Mutating a nanobody against a bacterial phage associated protein

The target is a phage associated protein from bacteria, possibly one domain of it: MENGQRNKRFPLEKRIFYLEHSGRYLMICALSDYSQNKHTVVMANFIYPDEKTDWRNLDDLFNELVLEELQASFMDWYPTVEEAINRHLEDFS

The starting binder is a nanobody, numbered sequentially rather than by an antibody scheme: QVQLVESGGGLVQAGGSLRLSCAASGSLLSSLNMGWYRQAPGKQRELVAAITSGGRTDYADSVKGRFTLSRDNAKNTVYLQMNSLKPEDTAVYYCNVGRFRFYWGQGTQVTVSS

In silico complex, binder last:
Amino acid sequence: MENGQRNKRFPLEKRIFYLEHSGRYLMICALSDYSQNKHTVVMANFIYPDEKTDWRNLDDLFNELVLEELQASFMDWYPTVEEAINRHLEDFS
Amino acid sequence: QVQLVESGGGLVQAGGSLRLSCAASGSLLSSLNMGWYRQAPGKQRELVAAITSGGRTDYADSVKGRFTLSRDNAKNTVYLQMNSLKPEDTAVYYCNVGRFRFYWGQGTQVTVSS
């Protein structure tokens, strides 16, 4: 089982995924911990191309939630980011 | 940390109206979508209505035309006006912001008697 080795120096990675849905995008903000080979969805929000988006506000919130998780774990973590995303989608179907 | 407080639920006869409120507290919430979900006994939680920071709304087909969602960005508060209520609207109504899996309110019970 090979994991975390390629990211020993930088074991935590913020990741952003966009899922297109009916002319809008679901922005999914995830955190990967390669040292433990686990992944979670931190937050998600719909982005409408024809609306202004305060990207700084969203990024600041993403960072704050990551720091909260690191200080006192409260999120559910999964073996793959795909599973974390699927569970999030099921919770908000 | 985000906290959500729902209010405005209660018992009402079919055809009646209720107005739900959800106050969200926390920093940096201004760009997030807010929404109402409901869960009836023995059923899965379902989206009822959602609103963007810019005021764009989306409604479940079962409530379209009867429910109206509005938002006060200065107060981080959403209001769900529910008119022409039916017994099938009976559920616990939950507010959510930003699709945070971990930040749900306690819910407010809506009961519509026939």
């Amino acid at each position: 089982m090979e994991n975390g080795q390629r990211n020993k120096r930088f074991p935590l990675e913020k990741r952003i995924f966009y899922l297109e849905h009916s002319g809008r995008y679901l922005m999914i903000c995830a955190l990967s911990d390669y040292s433990q080979n686990k992944h979670t969805v931190v937050m998600a929000n719909f982005i409408y191309p024809d609306e202004k988006t305060d990207w700084r506000n969203l990024d600041d919130l993403f960072n704050e939630l990551v720091l909260e998780e690191l200080q006192a774990s409260f999120m559910d973590w999964y073996p793959t980011v795909e599973e974390a995303i699927n569970r999030h989608l099921e919770d908000f179907s | 940390q985000v906290q959500l407080v729902e209010s405005g639920g209660g018992l009402v006869q079919a055809g009646g109206s209720l107005r739900l409120s959800c106050a969200a507290s926390g920093s940096l919430l201004s760009s997030l979508n807010m929404g109402w979900y409901r869960q009836a006994p023995g059923k899965q939680r379902e989206l009822v209505a959602a609103i963007t920071s810019g005021g764009r709304t989306d409604y479940a087909d079962s409530v379209k035309g009867r429910f109206t969602l509005s938002r006060d960005n200065a107060k981080n508060t959403v209001y769900l006006q529910m008119n022409s209520l039916k017994p099938e609207d009976t559920a616990v109504y939950y507010c959510n912001v930003g699709r945070f899996r971990f930040y749900w309110g306690q819910g407010t019970q809506v009961t519509v008697s026939s």

All structures and binding effects here are computed, not measured.

Problem: If binder aspartate 58, in CDR2, becomes alanine, does the nanobody hold the target more firmly?

Solution: No, it is predicted to hold far less firmly. Asp58 forms a salt bridge with target Arg24, which alanine cannot do, and the variant has no reliable placement. The charge pair probably helps anchor the binder. The starting design remains the reference, the best so far, on which each trial builds.

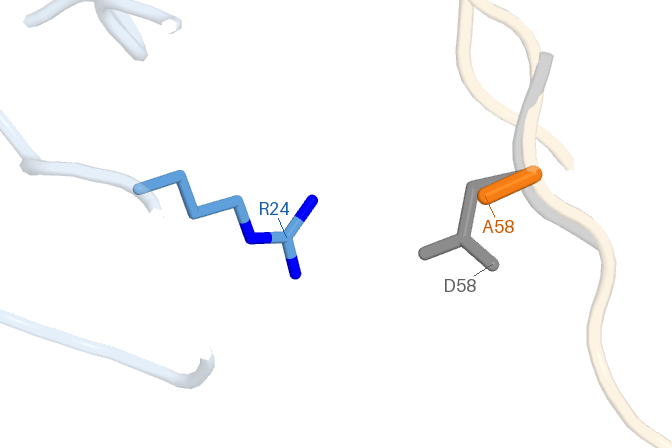
Aspartate 58 to alanine, overlaid on the reference pose near target Arg24, with the old side chain gray, the new one orange and target residues blue. In every panel, a dashed line is a polar contact in that particular model; the description keeps to bonds found in a majority of the models.

Problem: Is mutating binder phenylalanine 102 to asparagine, in CDR3, worth it?

Solution: Probably not; binding is predicted to fall. Phe102 rests against target Phe74, Met75 and Asp76, whereas the variant's pose is uncertain. A small polar amide seems a poor match for this largely greasy patch.

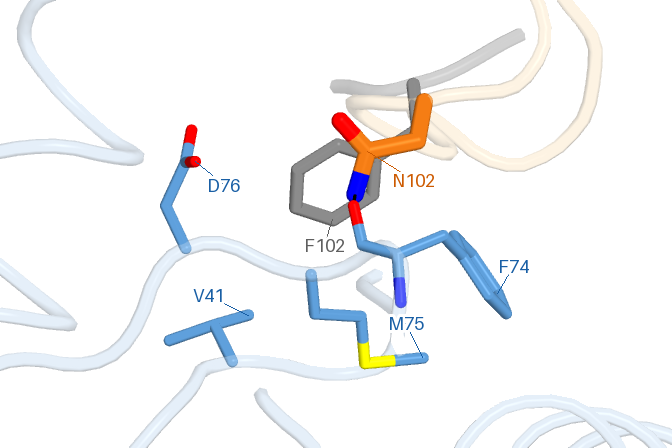
Phenylalanine 102 to asparagine, with target Val41, Phe74, Met75 and Asp76.

Problem: What should we expect from binder leucine 32 to alanine, in CDR1?

Solution: Improved binding is predicted, and this becomes the reference. Leu32 presses against target Asn45 and Leu61, while alanine only grazes them and Leu58. Nearby, binder Leu28 leaves target Asn57, but binder Ser30 and the Ser31 backbone gain hydrogen bonds to it, and binder Leu29 reaches target Leu61. Less bulk may let the loop settle better.

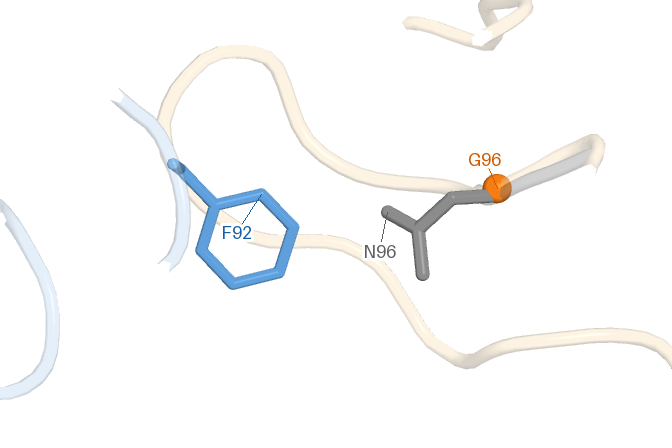
Asparagine 96 to glycine, overlaid on the reference pose near target Phe92.

Problem: Stepping back to the trial just before Ala32, is binder asparagine 96 to glycine, in CDR3, likely to make the starting design stickier?

Solution: No, it is predicted to be far less sticky. Asn96 lies against target Phe92. Glycine has no side chain to offer that ring, and the variant cannot be placed with confidence. Added backbone flexibility may also unsettle the loop. The reference thus carries Asn96 and Ala32.

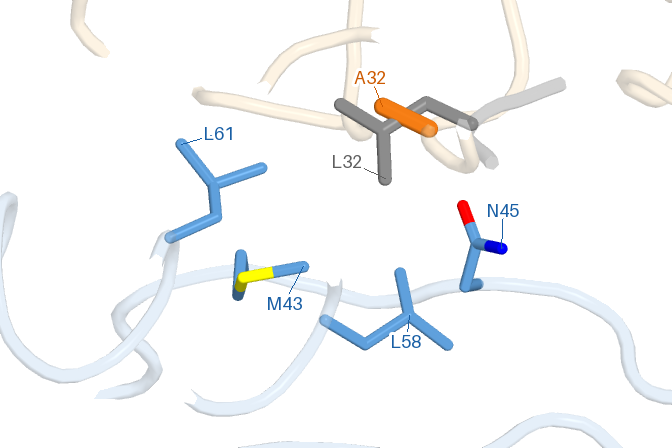
Leucine 32 to alanine, with target Met43, Asn45, Leu58 and Leu61.

Problem: With phenylalanine 100 to leucine and phenylalanine 102 to tryptophan, both in CDR3, is the binder stronger or weaker than the reference?

Solution: Stronger, by prediction, and both mutations join the reference. Phe100 touches target Met43, Leu61 and Leu65; leucine keeps only Met43. Trp102 retains target Phe74 and Met75 and trades Asp76 for Val42, while binder Arg56 loses its salt bridge to target Glu51. The larger ring may cover the hydrophobic patch better, but neither mutation can be credited alone.

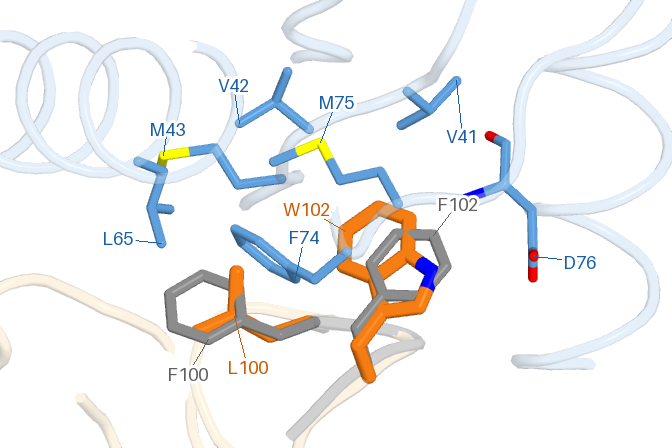
Phenylalanine 100 to leucine and phenylalanine 102 to tryptophan, with target Val42, Met43, Leu65, Phe74 and Met75.

Problem: Would skipping leucine 28 to asparagine plus asparagine 33 to tyrosine, both in CDR1, mean missing a better binder?

Solution: No, predicted binding declines sharply. Binder position 28 exchanges packing against target Asp60, Leu61 and Glu64 for hydrogen bonds to Asn57. Binder Tyr33 keeps the backbone bond to target Asn45 but loses asparagine's bond to the target Phe46 backbone. Either loss could matter.

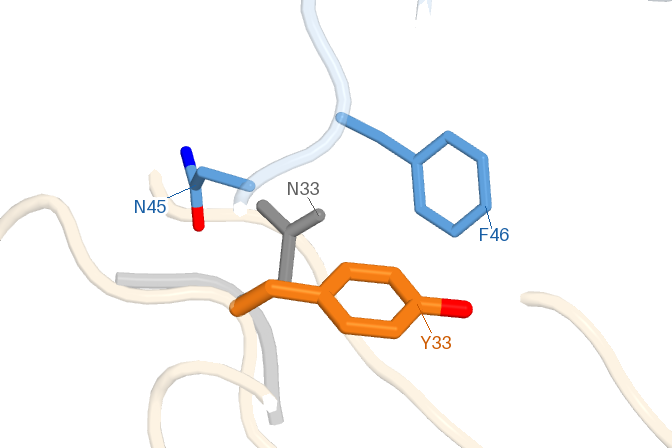
Asparagine 33 to tyrosine, with target Asn45 and Phe46.

Problem: Would binder glycine 54 to arginine, in CDR2, give a firmer hold?

Solution: No, a looser hold is predicted. Glycine only brushes target Glu51, whereas arginine lies against Glu51 and Lys52 and hydrogen bonds to the latter's backbone. These added contacts do not explain the decline; perhaps the turn needs glycine's flexibility.

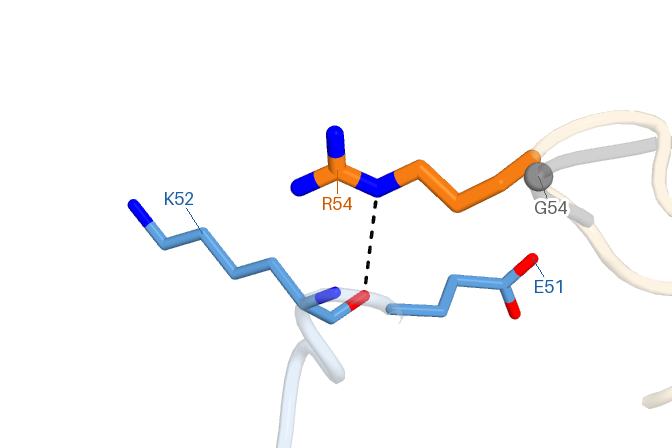
Glycine 54 to arginine, with target Glu51 and Lys52.

Problem: Consider binder arginine 101 to tryptophan, in CDR3. Is it worthwhile?

Solution: Probably not; binding is predicted to fall steeply. Arg101 forms salt bridges with target Asp76 and Asp91 and a hydrogen bond with Tyr78. Tryptophan touches target Asp76 and Phe92 but makes none of those bonds, suggesting that bulk cannot replace charge here.

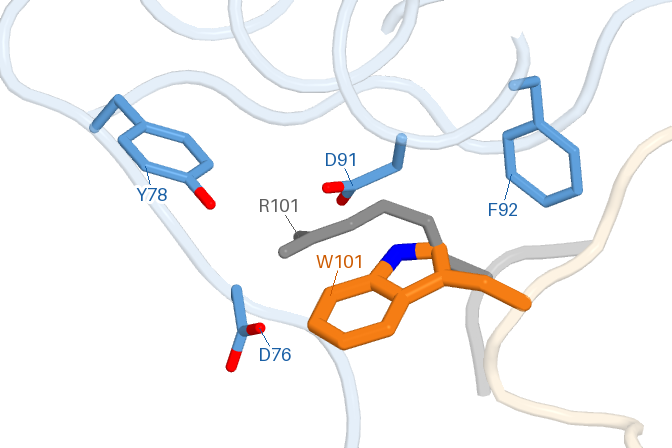
Arginine 101 to tryptophan, with target Asp76, Tyr78, Asp91 and Phe92.

Problem: What is the expected outcome of binder arginine 101 to glutamate?

Solution: Greatly diminished binding is expected. Glutamate hydrogen bonds to target His88 and touches Phe92, but forfeits the salt bridges and brings negative charge close to target Asp91. Repulsion probably compounds the loss.

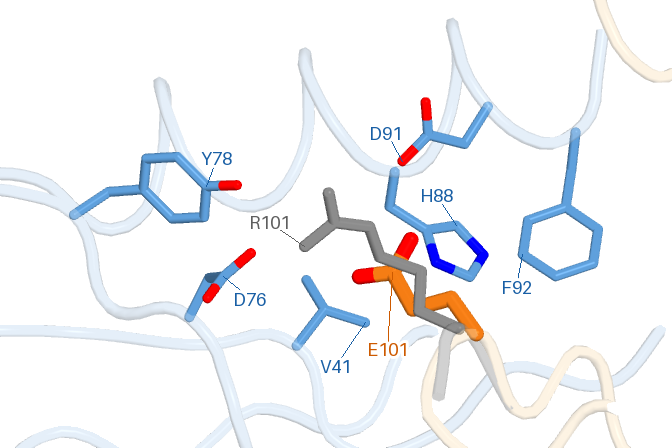
Arginine 101 to glutamate, with target Asp76, Tyr78, His88, Asp91 and Phe92.

Problem: Are serine 30 to tyrosine in CDR1 and glycine 54 to tyrosine in CDR2 likely to make the binder stickier?

Solution: No, it is modelled as less sticky. Tyr30 leans on target Asn57 without serine's hydrogen bond, and binder Tyr54 adds packing against target Glu51 and Lys52. The lost bond, the lost glycine or both may be responsible.

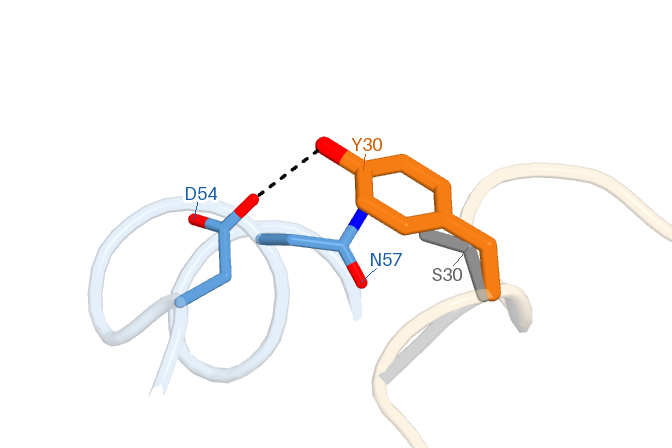
Serine 30 to tyrosine, with target Asp54 and Asn57.

Problem: Do asparagine 33 to valine and arginine 101 to valine together make a stronger binder or a weaker one?

Solution: A much weaker one is predicted. Binder Val33 adds contact with target Tyr48 but loses the hydrogen bond to the Phe46 backbone. Binder Val101 keeps only target Phe92. Losing arginine's polar network is a plausible cause, though this trial cannot separate the two mutations.

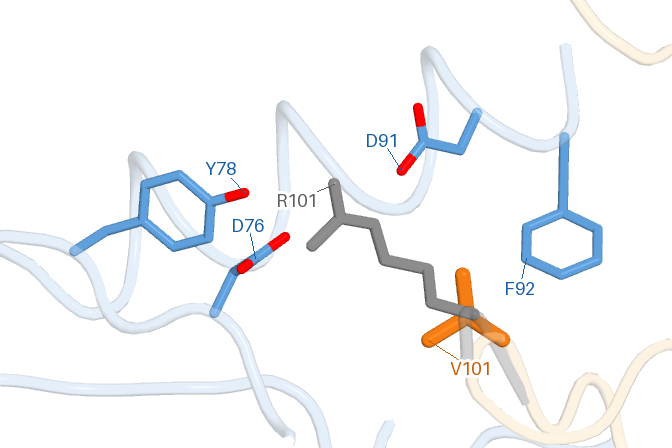
Arginine 101 to valine, with target Asp76, Tyr78, Asp91 and Phe92.

Problem: If we pass over arginine 56 to serine in CDR2 with glycine 98 to glutamate in CDR3, do we miss a better binder?

Solution: No, computed binding drops heavily. Ser56 hydrogen bonds to target Glu51 but gives up arginine's contact with Tyr48 and salt bridge to Asp50. Binder Glu98 reaches target Met43, Asn45 and Leu61, yet glycine's backbone bond to target Ala44 disappears, as do hydrogen bonds from binder Ser30 and Ser31. Crowding may contribute.

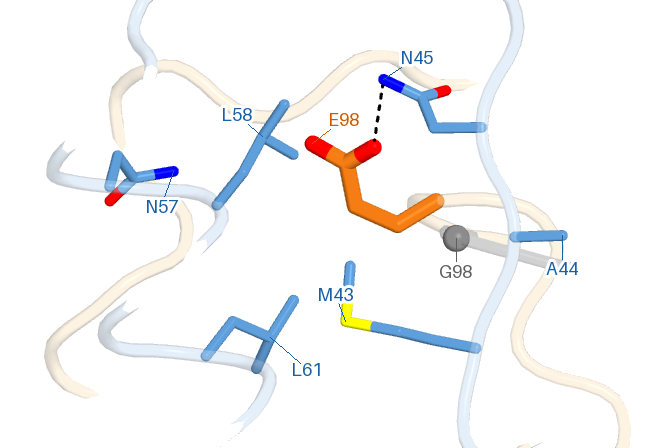
Glycine 98 to glutamate, with target Met43, Ala44, Asn45 and Leu61.

Problem: With arginine 99 to phenylalanine and tryptophan 102 to asparagine, both in CDR3, would the binder grip more firmly?

Solution: No, far less firmly in the prediction. Phe99 preserves much of arginine's packing, including target Leu26, Ala44 and Phe92, but bonds to target His88 through its backbone instead of its side chain. Binder Asn102 keeps target Phe74 and loses Val42 and Met75. This echoes the earlier asparagine there, although either mutation may contribute.

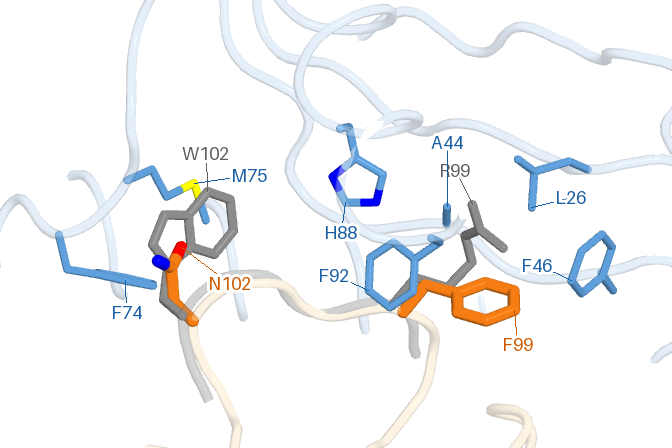
Arginine 99 to phenylalanine and tryptophan 102 to asparagine, with target Leu26, Phe74, Met75, His88 and Phe92.

Problem: Is it worth combining serine 31 to phenylalanine, in the binder's CDR1, with glycine 54 to serine?

Solution: Probably not; a large loss is predicted. Ser31 hydrogen bonds to target Asn45 and Asn57. Phenylalanine touches target Asp54 and Asn57 without those bonds, and binder Ser30 loses its bond too. A new bond from binder Ser54 to target Glu51 apparently does not compensate.

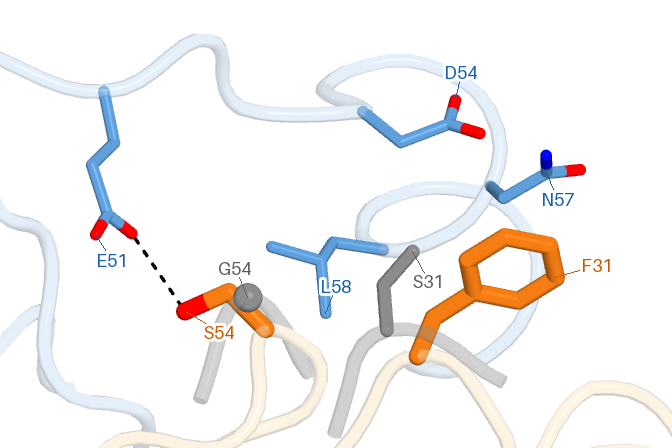
Serine 31 to phenylalanine and glycine 54 to serine, with target Glu51, Asp54, Asn57 and Leu58.

Problem: What do we expect from binder aspartate 58 to serine with glycine 98 to serine?

Solution: Much poorer predicted binding. Ser98 keeps the backbone bond to target Ala44 and adds contacts with Met43 and Asn45. Binder Ser58, however, loses the salt bridge to target Arg24 and finds no lasting partner. That fits the alanine result at 58, without showing that Ser98 is harmless.

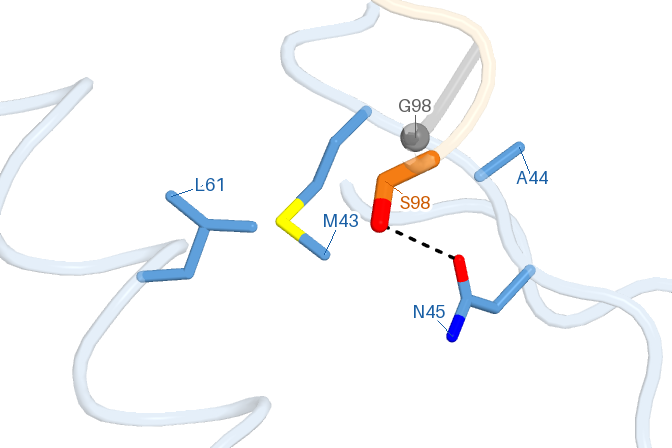
Glycine 98 to serine, with target Met43, Ala44, Asn45 and Leu61.

Problem: Is glycine 98 to histidine, on its own, likely to make the binder stickier?

Solution: No, it is predicted to be much less sticky. Histidine keeps the bond to target Ala44 and gains contacts with Met43, Asn45 and Leu61. Yet binder Ser30 loses its bond to target Asn57, and binder Ser31 its backbone bonds to target Asn45 and Asn57. As with glutamate, a large side chain here seems to displace CDR1.

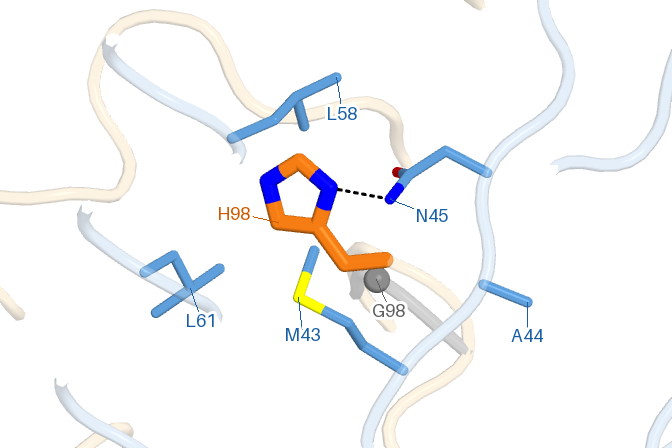
Glycine 98 to histidine, with target Met43, Ala44, Asn45, Leu58 and Leu61.

Problem: Is the binder stronger or weaker with alanine 32 to leucine in CDR1 and glycine 55 to tyrosine in CDR2?

Solution: Far weaker, by prediction. Leu32 presses on target Leu61 again, while binder Leu29 loses that partner and binder Ser30 its bond to target Asn57, reversing gains seen with alanine. Binder Gly55 skims target Glu51; tyrosine makes no steady contact and may carry its own cost.

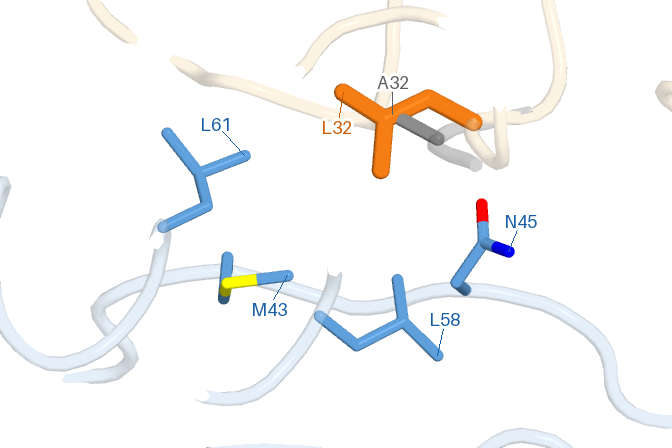
Alanine 32 to leucine, with target Met43, Asn45, Leu58 and Leu61.

The best design carries leucine 32 to alanine, phenylalanine 100 to leucine and phenylalanine 102 to tryptophan: QVQLVESGGGLVQAGGSLRLSCAASGSLLSSANMGWYRQAPGKQRELVAAITSGGRTDYADSVKGRFTLSRDNAKNTVYLQMNSLKPEDTAVYYCNVGRLRWYWGQGTQVTVSS

It is predicted to bind far better than the start, with moderate confidence in its modelled interface.

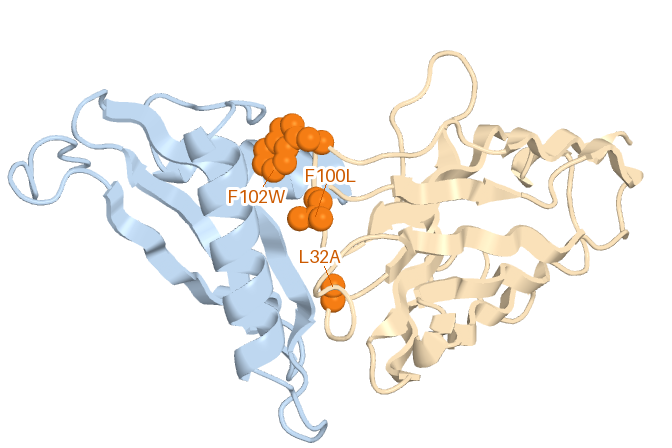
The final complex, with the target pale blue, the binder pale orange and side chains that differ from the start as orange spheres.

What, then, does this target want? The predictions favor matched charges: binder Asp58 opposite target Arg24, and binder Arg101 between target Asp76 and Asp91. They favor keeping binder Asn96 against target Phe92, and a large aromatic residue at binder position 102 over target Phe74 and Met75, with tryptophan doing best in company with binder Leu100.

They also favor small binder residues, alanine at 32 and glycine at 98, which appear to let binder Ser30 and Ser31 form their hydrogen bonds around target Asn45 and Asn57. Binder Gly54 is best left alone, as are Leu28, Asn33, Arg56 and Arg99, though evidence for those four comes only from paired mutations. The predictions argue against removing the charged anchors, putting a small polar residue at 102, or adding bulk that gains local contacts at the expense of neighboring hydrogen bonds.